# Minibinder mutants against an HTH marR-type domain-containing protein

The target was an HTH marR-type domain-containing protein from Actinomycetes.

Target sequence: MTTGARYDGTLEDGMAHQLRRASQAVNASWQQRSGDLTPPQFAVLHVLGEHGDLDQKTLGSLAAVDRSTLTPLLDRLVARGLITKSTDPHNRRRQLVTLTPAGHERAALGRRQAQETSRWIEELLGPERLATLTLLLKELGDAGRDQQPQ

Starting binder sequence: SKEIIKRALEEALDNPEFYFFLFSVPGNPKLMEPLIEVLKGRGYSDEQIKRFIELLKEVKPYSEIKKALEQ

In silico complex, binder last:
């Protein structure tokens, strides 16, 4: 624990603060390498490349992008020609999101840029600490998913 | 230790959300050796493993990389 001057003293608050700082550092490293694609935009392209066409709700869940952020983000990706959106004619509330060929190419570039960010983290922490951190973050993320309404 | 690395590699192999960890492997012997050991432990041939690593170096989609192990 640090001095008592920074926050209310709960361990959870300290961890949450450091998690936010770590996320900001990783995002800054990513943004330096990928100036034309934000991390959540890449997450969307990546998820579509891995899972194929997805409805908007499933896409947001898998990409860890909340609903209010996702819609304008998708509109920007459509405008860039990286995805298309279509409405299921049998369910007008269901929108399907599909990568275009340009979207697949940009996702491939993004994967290489993510690899560079991953190498930076691995050089900083070493492979064992990186592996440990990755597994702990997965455990925390999975527990949060179980607590969210479907 | 080496066991935690193998556990993370197995999770990355089984979960597309975490396969980016695999892209740290090419060019890193401390990660490459455990990856090869994991793949051999799963029964894959030397040829399947070589193709898998080749596709990792080319940064192919995981669905395509995974097919190297299914053939």

Every structure and every effect on binding described here came from computation, not experiment.

## Helix 1 and the loop at position 61

Following I4L/A8F, the complex was predicted to bind less well than the parent sequence (the best design so far, here the starting binder). In binder helix 1, I4 had packed against target T132 and L135, and A8 against target A131 and L135. The mutant could not be placed with confidence. A phenyl ring may have been too large for the alanine's space, but the two mutations were not tested separately, and neither was kept.

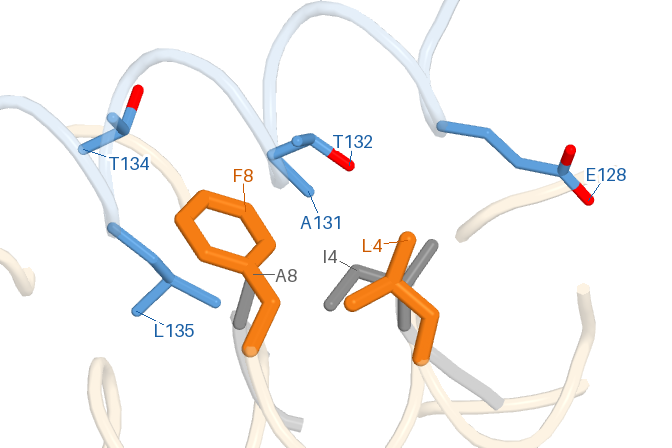
I4L/A8F near target A131, T132 and L135, with old side chains in gray, new ones in orange and target residues in blue. Dashes in these pictures mark polar contacts in a single prediction; the description keeps to bonds found in a majority of the models.

P61Q made the binder a weaker predicted partner for the target. The loop proline had rested against target R111, and the glutamine mutant had no reliable docked structure. Proline restricts the backbone, so it may have helped position binder Y62 and S63, whose backbones hydrogen-bonded to target E50. P61 stayed.

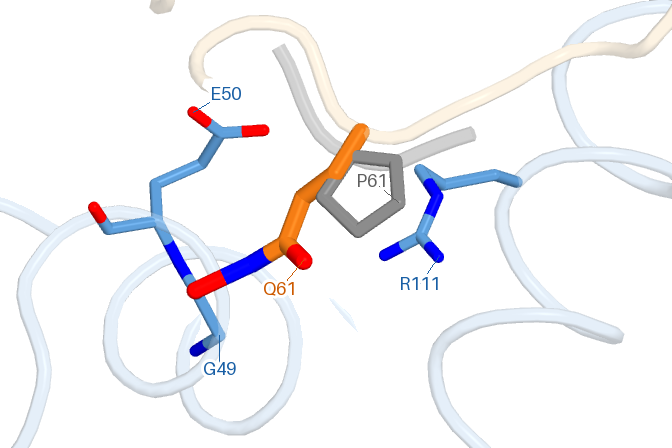
P61Q beside target G49, E50 and R111.

## Helix 3 and target P127

The L31M variant was expected to bind more tightly than the parent sequence. Both leucine and methionine packed against target P127 from binder helix 3, so the contacts did not explain the gain. The flexible, unbranched methionine may simply have fitted the proline ring better. This mutant became the parent sequence.

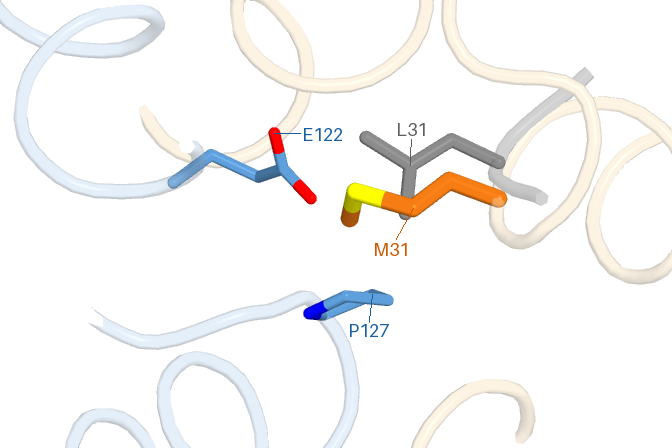
L31M with target E122 and P127.

## Helix 1 and target K138

Against the parent sequence, E11K lost heavily on predicted binding. Binder E11 had lain against target L135 and K138 and formed a salt bridge with the lysine. No dependable pose emerged for the mutant, plausibly because the mutation replaced that attraction with repulsion between positive charges.

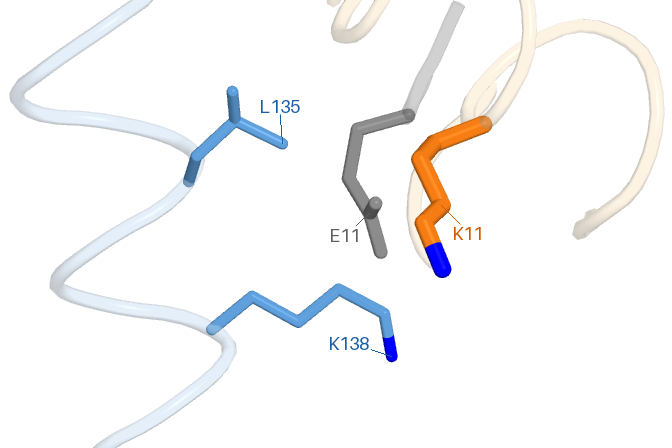
E11K near target L135 and K138.

Following E11F/P61L, modelled binding fell far below that of the parent sequence. The mutant's position on the target was uncertain, leaving its new contacts unknown. Phenylalanine could not supply the charge that paired with target K138, and leucine lacked the rigid ring that had met target R111. Either change, or both, could have been responsible.

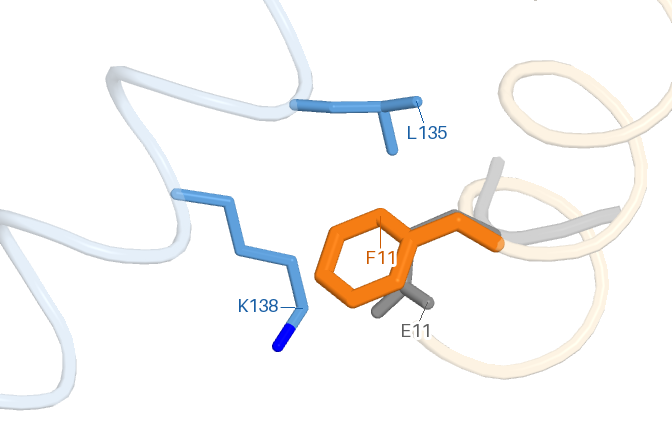
E11F near target L135 and K138, with the mutant laid onto the pose of the parent sequence.

E11D gave a binder predicted to hold the target less well. Aspartate kept both the salt bridge to target K138 and the packing against L135 and K138. Charge alone therefore seemed insufficient, and glutamate's extra methylene may have allowed a more comfortable reach. E11 was retained.

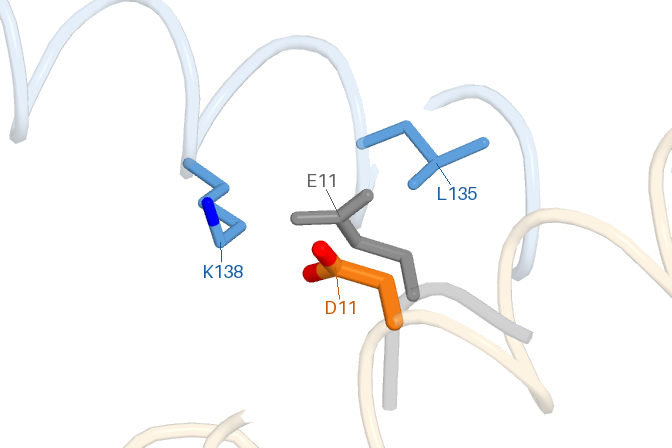
E11D alongside target L135 and K138.

## Helix 3 and the region around helix 2

The K30E variant was expected to bind about as well as the parent sequence. Lysine and glutamate at this position in binder helix 3 both leaned on target P127. That contact probably used the aliphatic stretch common to both side chains, leaving the terminal charge unimportant. The parent sequence did not change.

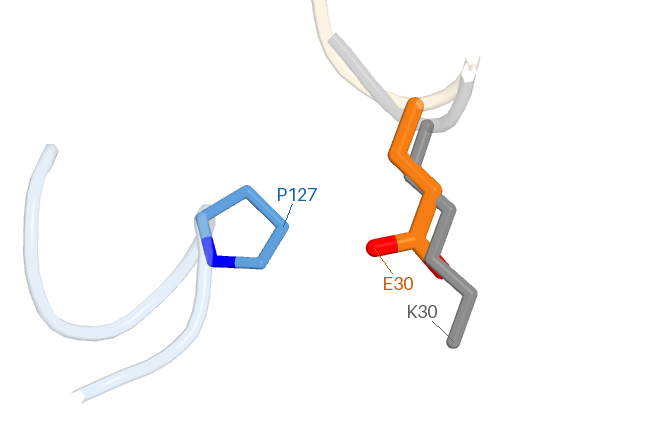
K30E next to target P127.

Against the parent sequence, F18M/K30E came out ahead on predicted binding. In the binder loop before helix 2, M18 packed against target T134 and K138 as phenylalanine had, while E30 still met target P127. Elsewhere, binder N15 gained packing with target K138, and the backbone of binder F23 hydrogen-bonded to target Q115. Binder E11 stopped packing against K138, and binder S24 against target E122.

Since K30E alone had made little difference, F18M was the likelier source of the gain, perhaps because a pliable side chain let its neighbors resettle. Both mutations were carried forward.

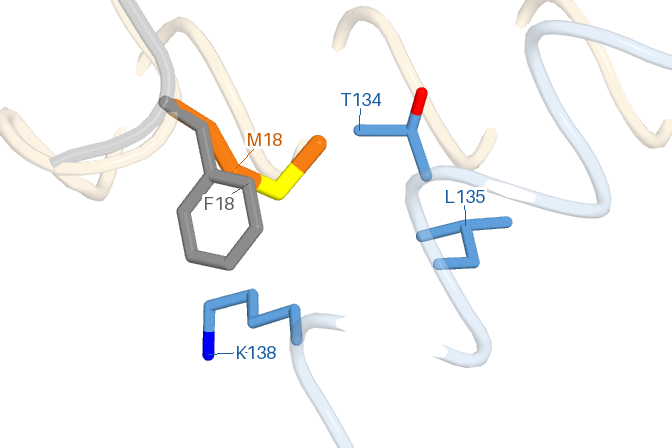
F18M with target T134, L135 and K138.

Following F23L, the complex showed improved binding in the model. Leucine in binder helix 2 preserved the packing and backbone hydrogen bond that phenylalanine had made with target Q115. The binder's F20 gained a backbone hydrogen bond to target S118, its Y19 took over from F20 in packing against target R111, and its E11 again packed against target K138. The smaller side chain may have let the helix seat better, and F23L joined the parent sequence.

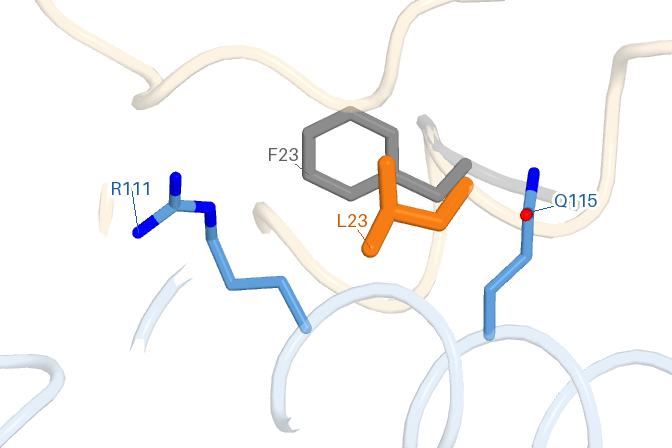
F23L beside target R111 and Q115.

Y19R made the binder a poorer predicted match for the target. The tyrosine in helix 2 had packed against target H46 and R111, whereas arginine only grazed target E50. Binder P16 picked up a contact with target H51, but binder F20 lost its contacts with target A114 and S118, and binder S24 also left S118. An aromatic ring probably suited this spot better than a positive charge near R111, and Y19 stayed.

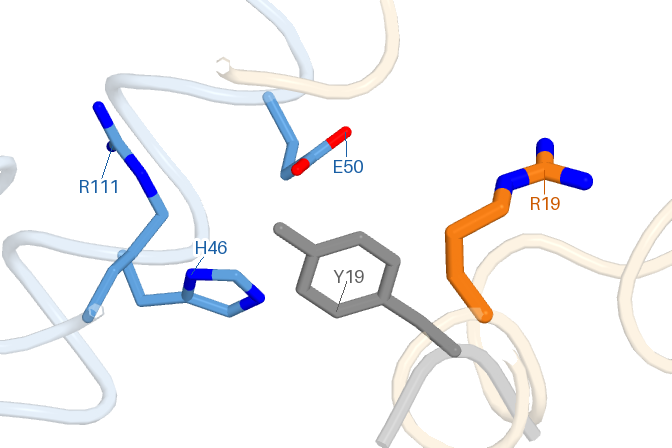
Y19R among target H46, E50 and R111.

## Loops and outlying positions

The P26Y/P61D variant was expected to bind far more weakly than the parent sequence. The backbone of binder P26 had hydrogen-bonded to target R119, and binder P61 had packed against target R111. The mutant yielded no trustworthy arrangement on the target. Removing both prolines may have loosened their loops, although the share due to each mutation was unknown.

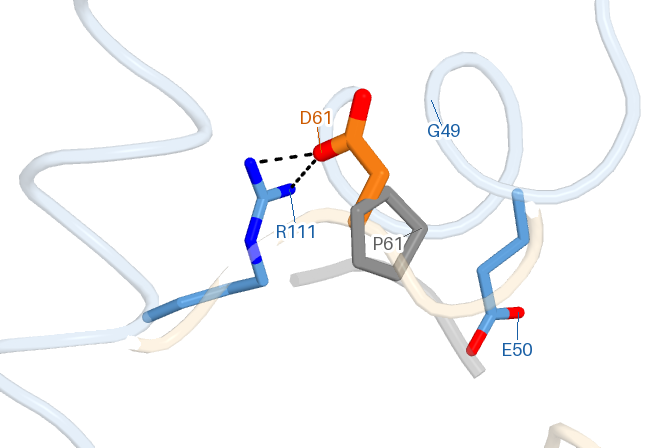
P61D near target G49, E50 and R111.

Against the parent sequence, E17D roughly tied on predicted binding. The glutamate in this binder loop had formed a salt bridge with target R145 while lying close to the like-charged target D142. Aspartate paired with target K138 instead and remained near D142. Trading one positive partner for another apparently changed little, and E17 was left in place.

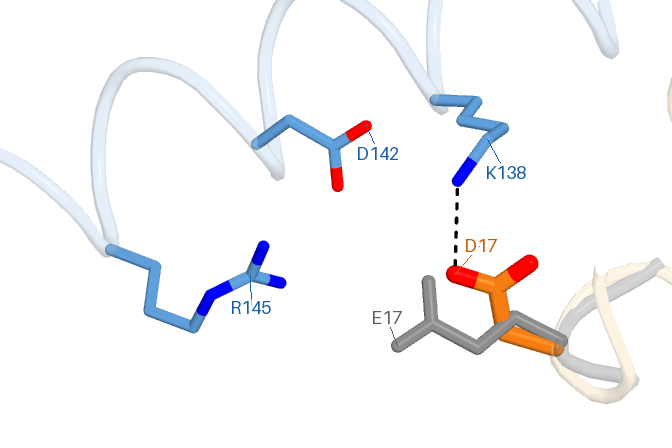
E17D with target K138, D142 and R145.

Following G41E, computed binding was essentially unchanged. Neither residue at this position in binder helix 3 made a lasting contact with the target, which probably explained the indifference. The mutation was not adopted.

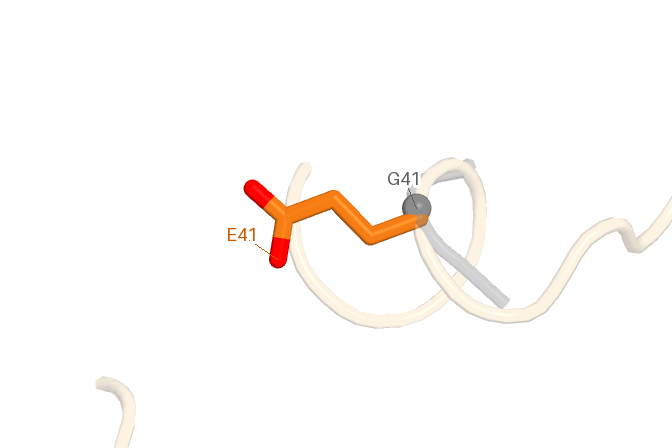
G41E, with no target residue close enough to be drawn.

K60D/S63T made the binder bind much less well in the prediction. Binder loop position 60 only brushed target R111 as either lysine or aspartate. In binder helix 5, threonine kept the backbone hydrogen bond to target E50 but lacked the side-chain one made by serine. Binder Y62 gained packing against E50, while binder F20 and S24 lost their contacts with target S118. The missing bonds may have contributed, but the loss could not be assigned to either mutation alone.

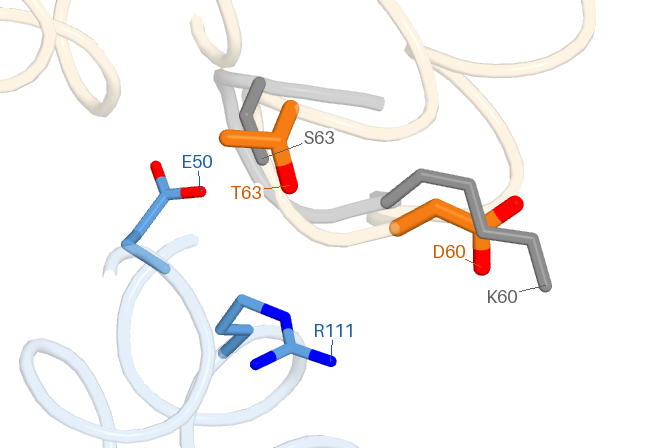
K60D/S63T near target E50 and R111.

## Helix 1 and target L135

The A8L variant was expected to bind far less tightly than the parent sequence. Leucine kept alanine's contacts with target A131 and L135 and also reached target T134. However, binder I4 lost touch with target E128, binder E11 with L135, and binder N15 with target K138. The extra bulk probably pushed helix 1 away, which would also fit the loss seen with I4L/A8F.

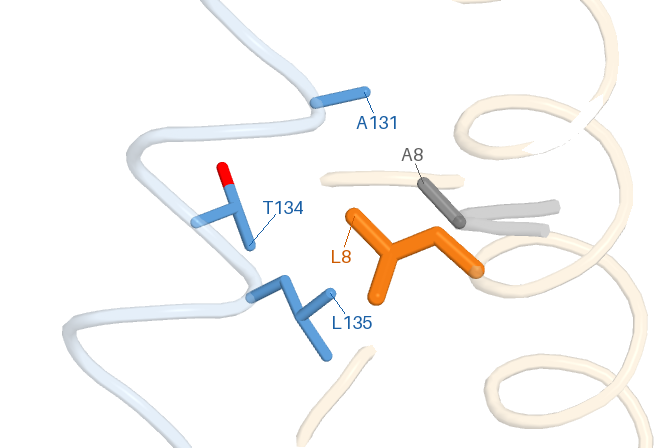
A8L against target A131, T134 and L135.

Against the parent sequence, I4E lost by a wide margin on predicted binding. Isoleucine had packed against target E128, T132 and L135, whereas glutamate only hydrogen-bonded to T132. Binder M18 gained a contact with L135, but binder L23 no longer packed against target Q115, and binder F20 and S24 lost their contacts with target S118. A polar contact seemed a poor substitute for hydrophobic packing, especially with the acidic E128 nearby.

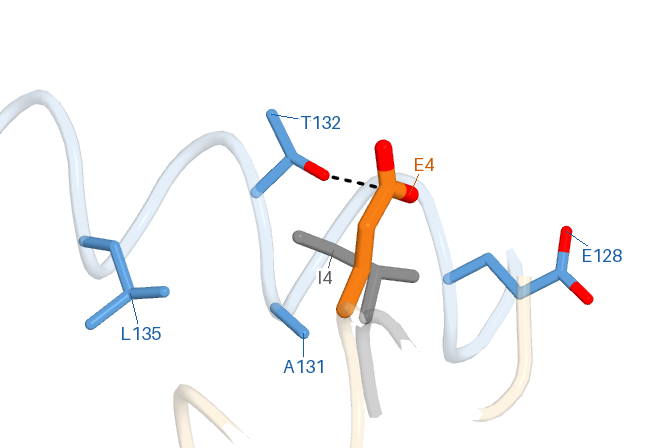
I4E among target E128, A131, T132 and L135.

## The whole interface

The best design carried F18M/F23L/K30E/L31M. It had a confidently modelled interface and was predicted to bind far better than the starting binder.

Final binder sequence: SKEIIKRALEEALDNPEMYFFLLSVPGNPEMMEPLIEVLKGRGYSDEQIKRFIELLKEVKPYSEIKKALEQ

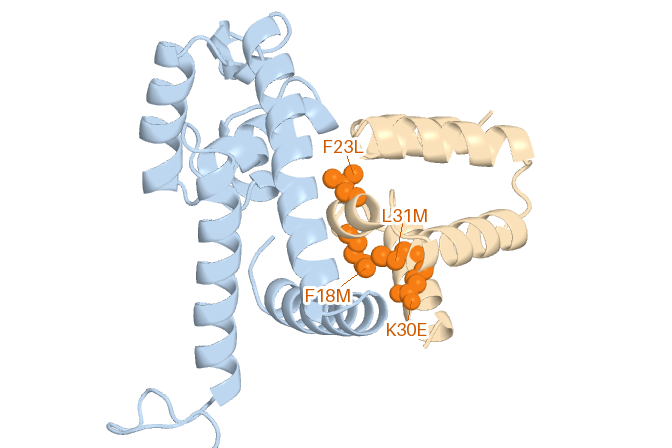
The final complex, with the target in pale blue, the binder in pale orange and side chains that differ from the start as orange spheres.

## What the target wanted from a binder

Along target E128 to K138, the predictions favored a closely fitted binder helix 1, with hydrophobic isoleucine at position 4, small alanine at 8 and glutamate at 11 to pair with K138. In and around binder helix 2, they favored methionine at 18, an aromatic ring at 19 against target H46 and R111, and leucine at 23 against target Q115. Binder F20, on target F42, H46 and A114, and binder F21, on target L130, A131 and T134, also carried the interface but were never varied.

Near target P127, methionine was preferred at binder position 31, while 30 accepted either charge. Binder position 17 accepted either acid, and 41 lay outside the interface. At target R111 and E50, the predictions favored binder P61. Keeping binder P26, K60 and S63 also looked prudent, though these were changed only in double mutants.

The changes to avoid in the binder were bulk at 8, an acid at 4, a shorter or positive side chain at 11, arginine at 19 and loss of the proline at 61. The predicted gains all came from mutants that exchanged a hydrophobic side chain for a smaller or more flexible one while keeping its contacts with the target.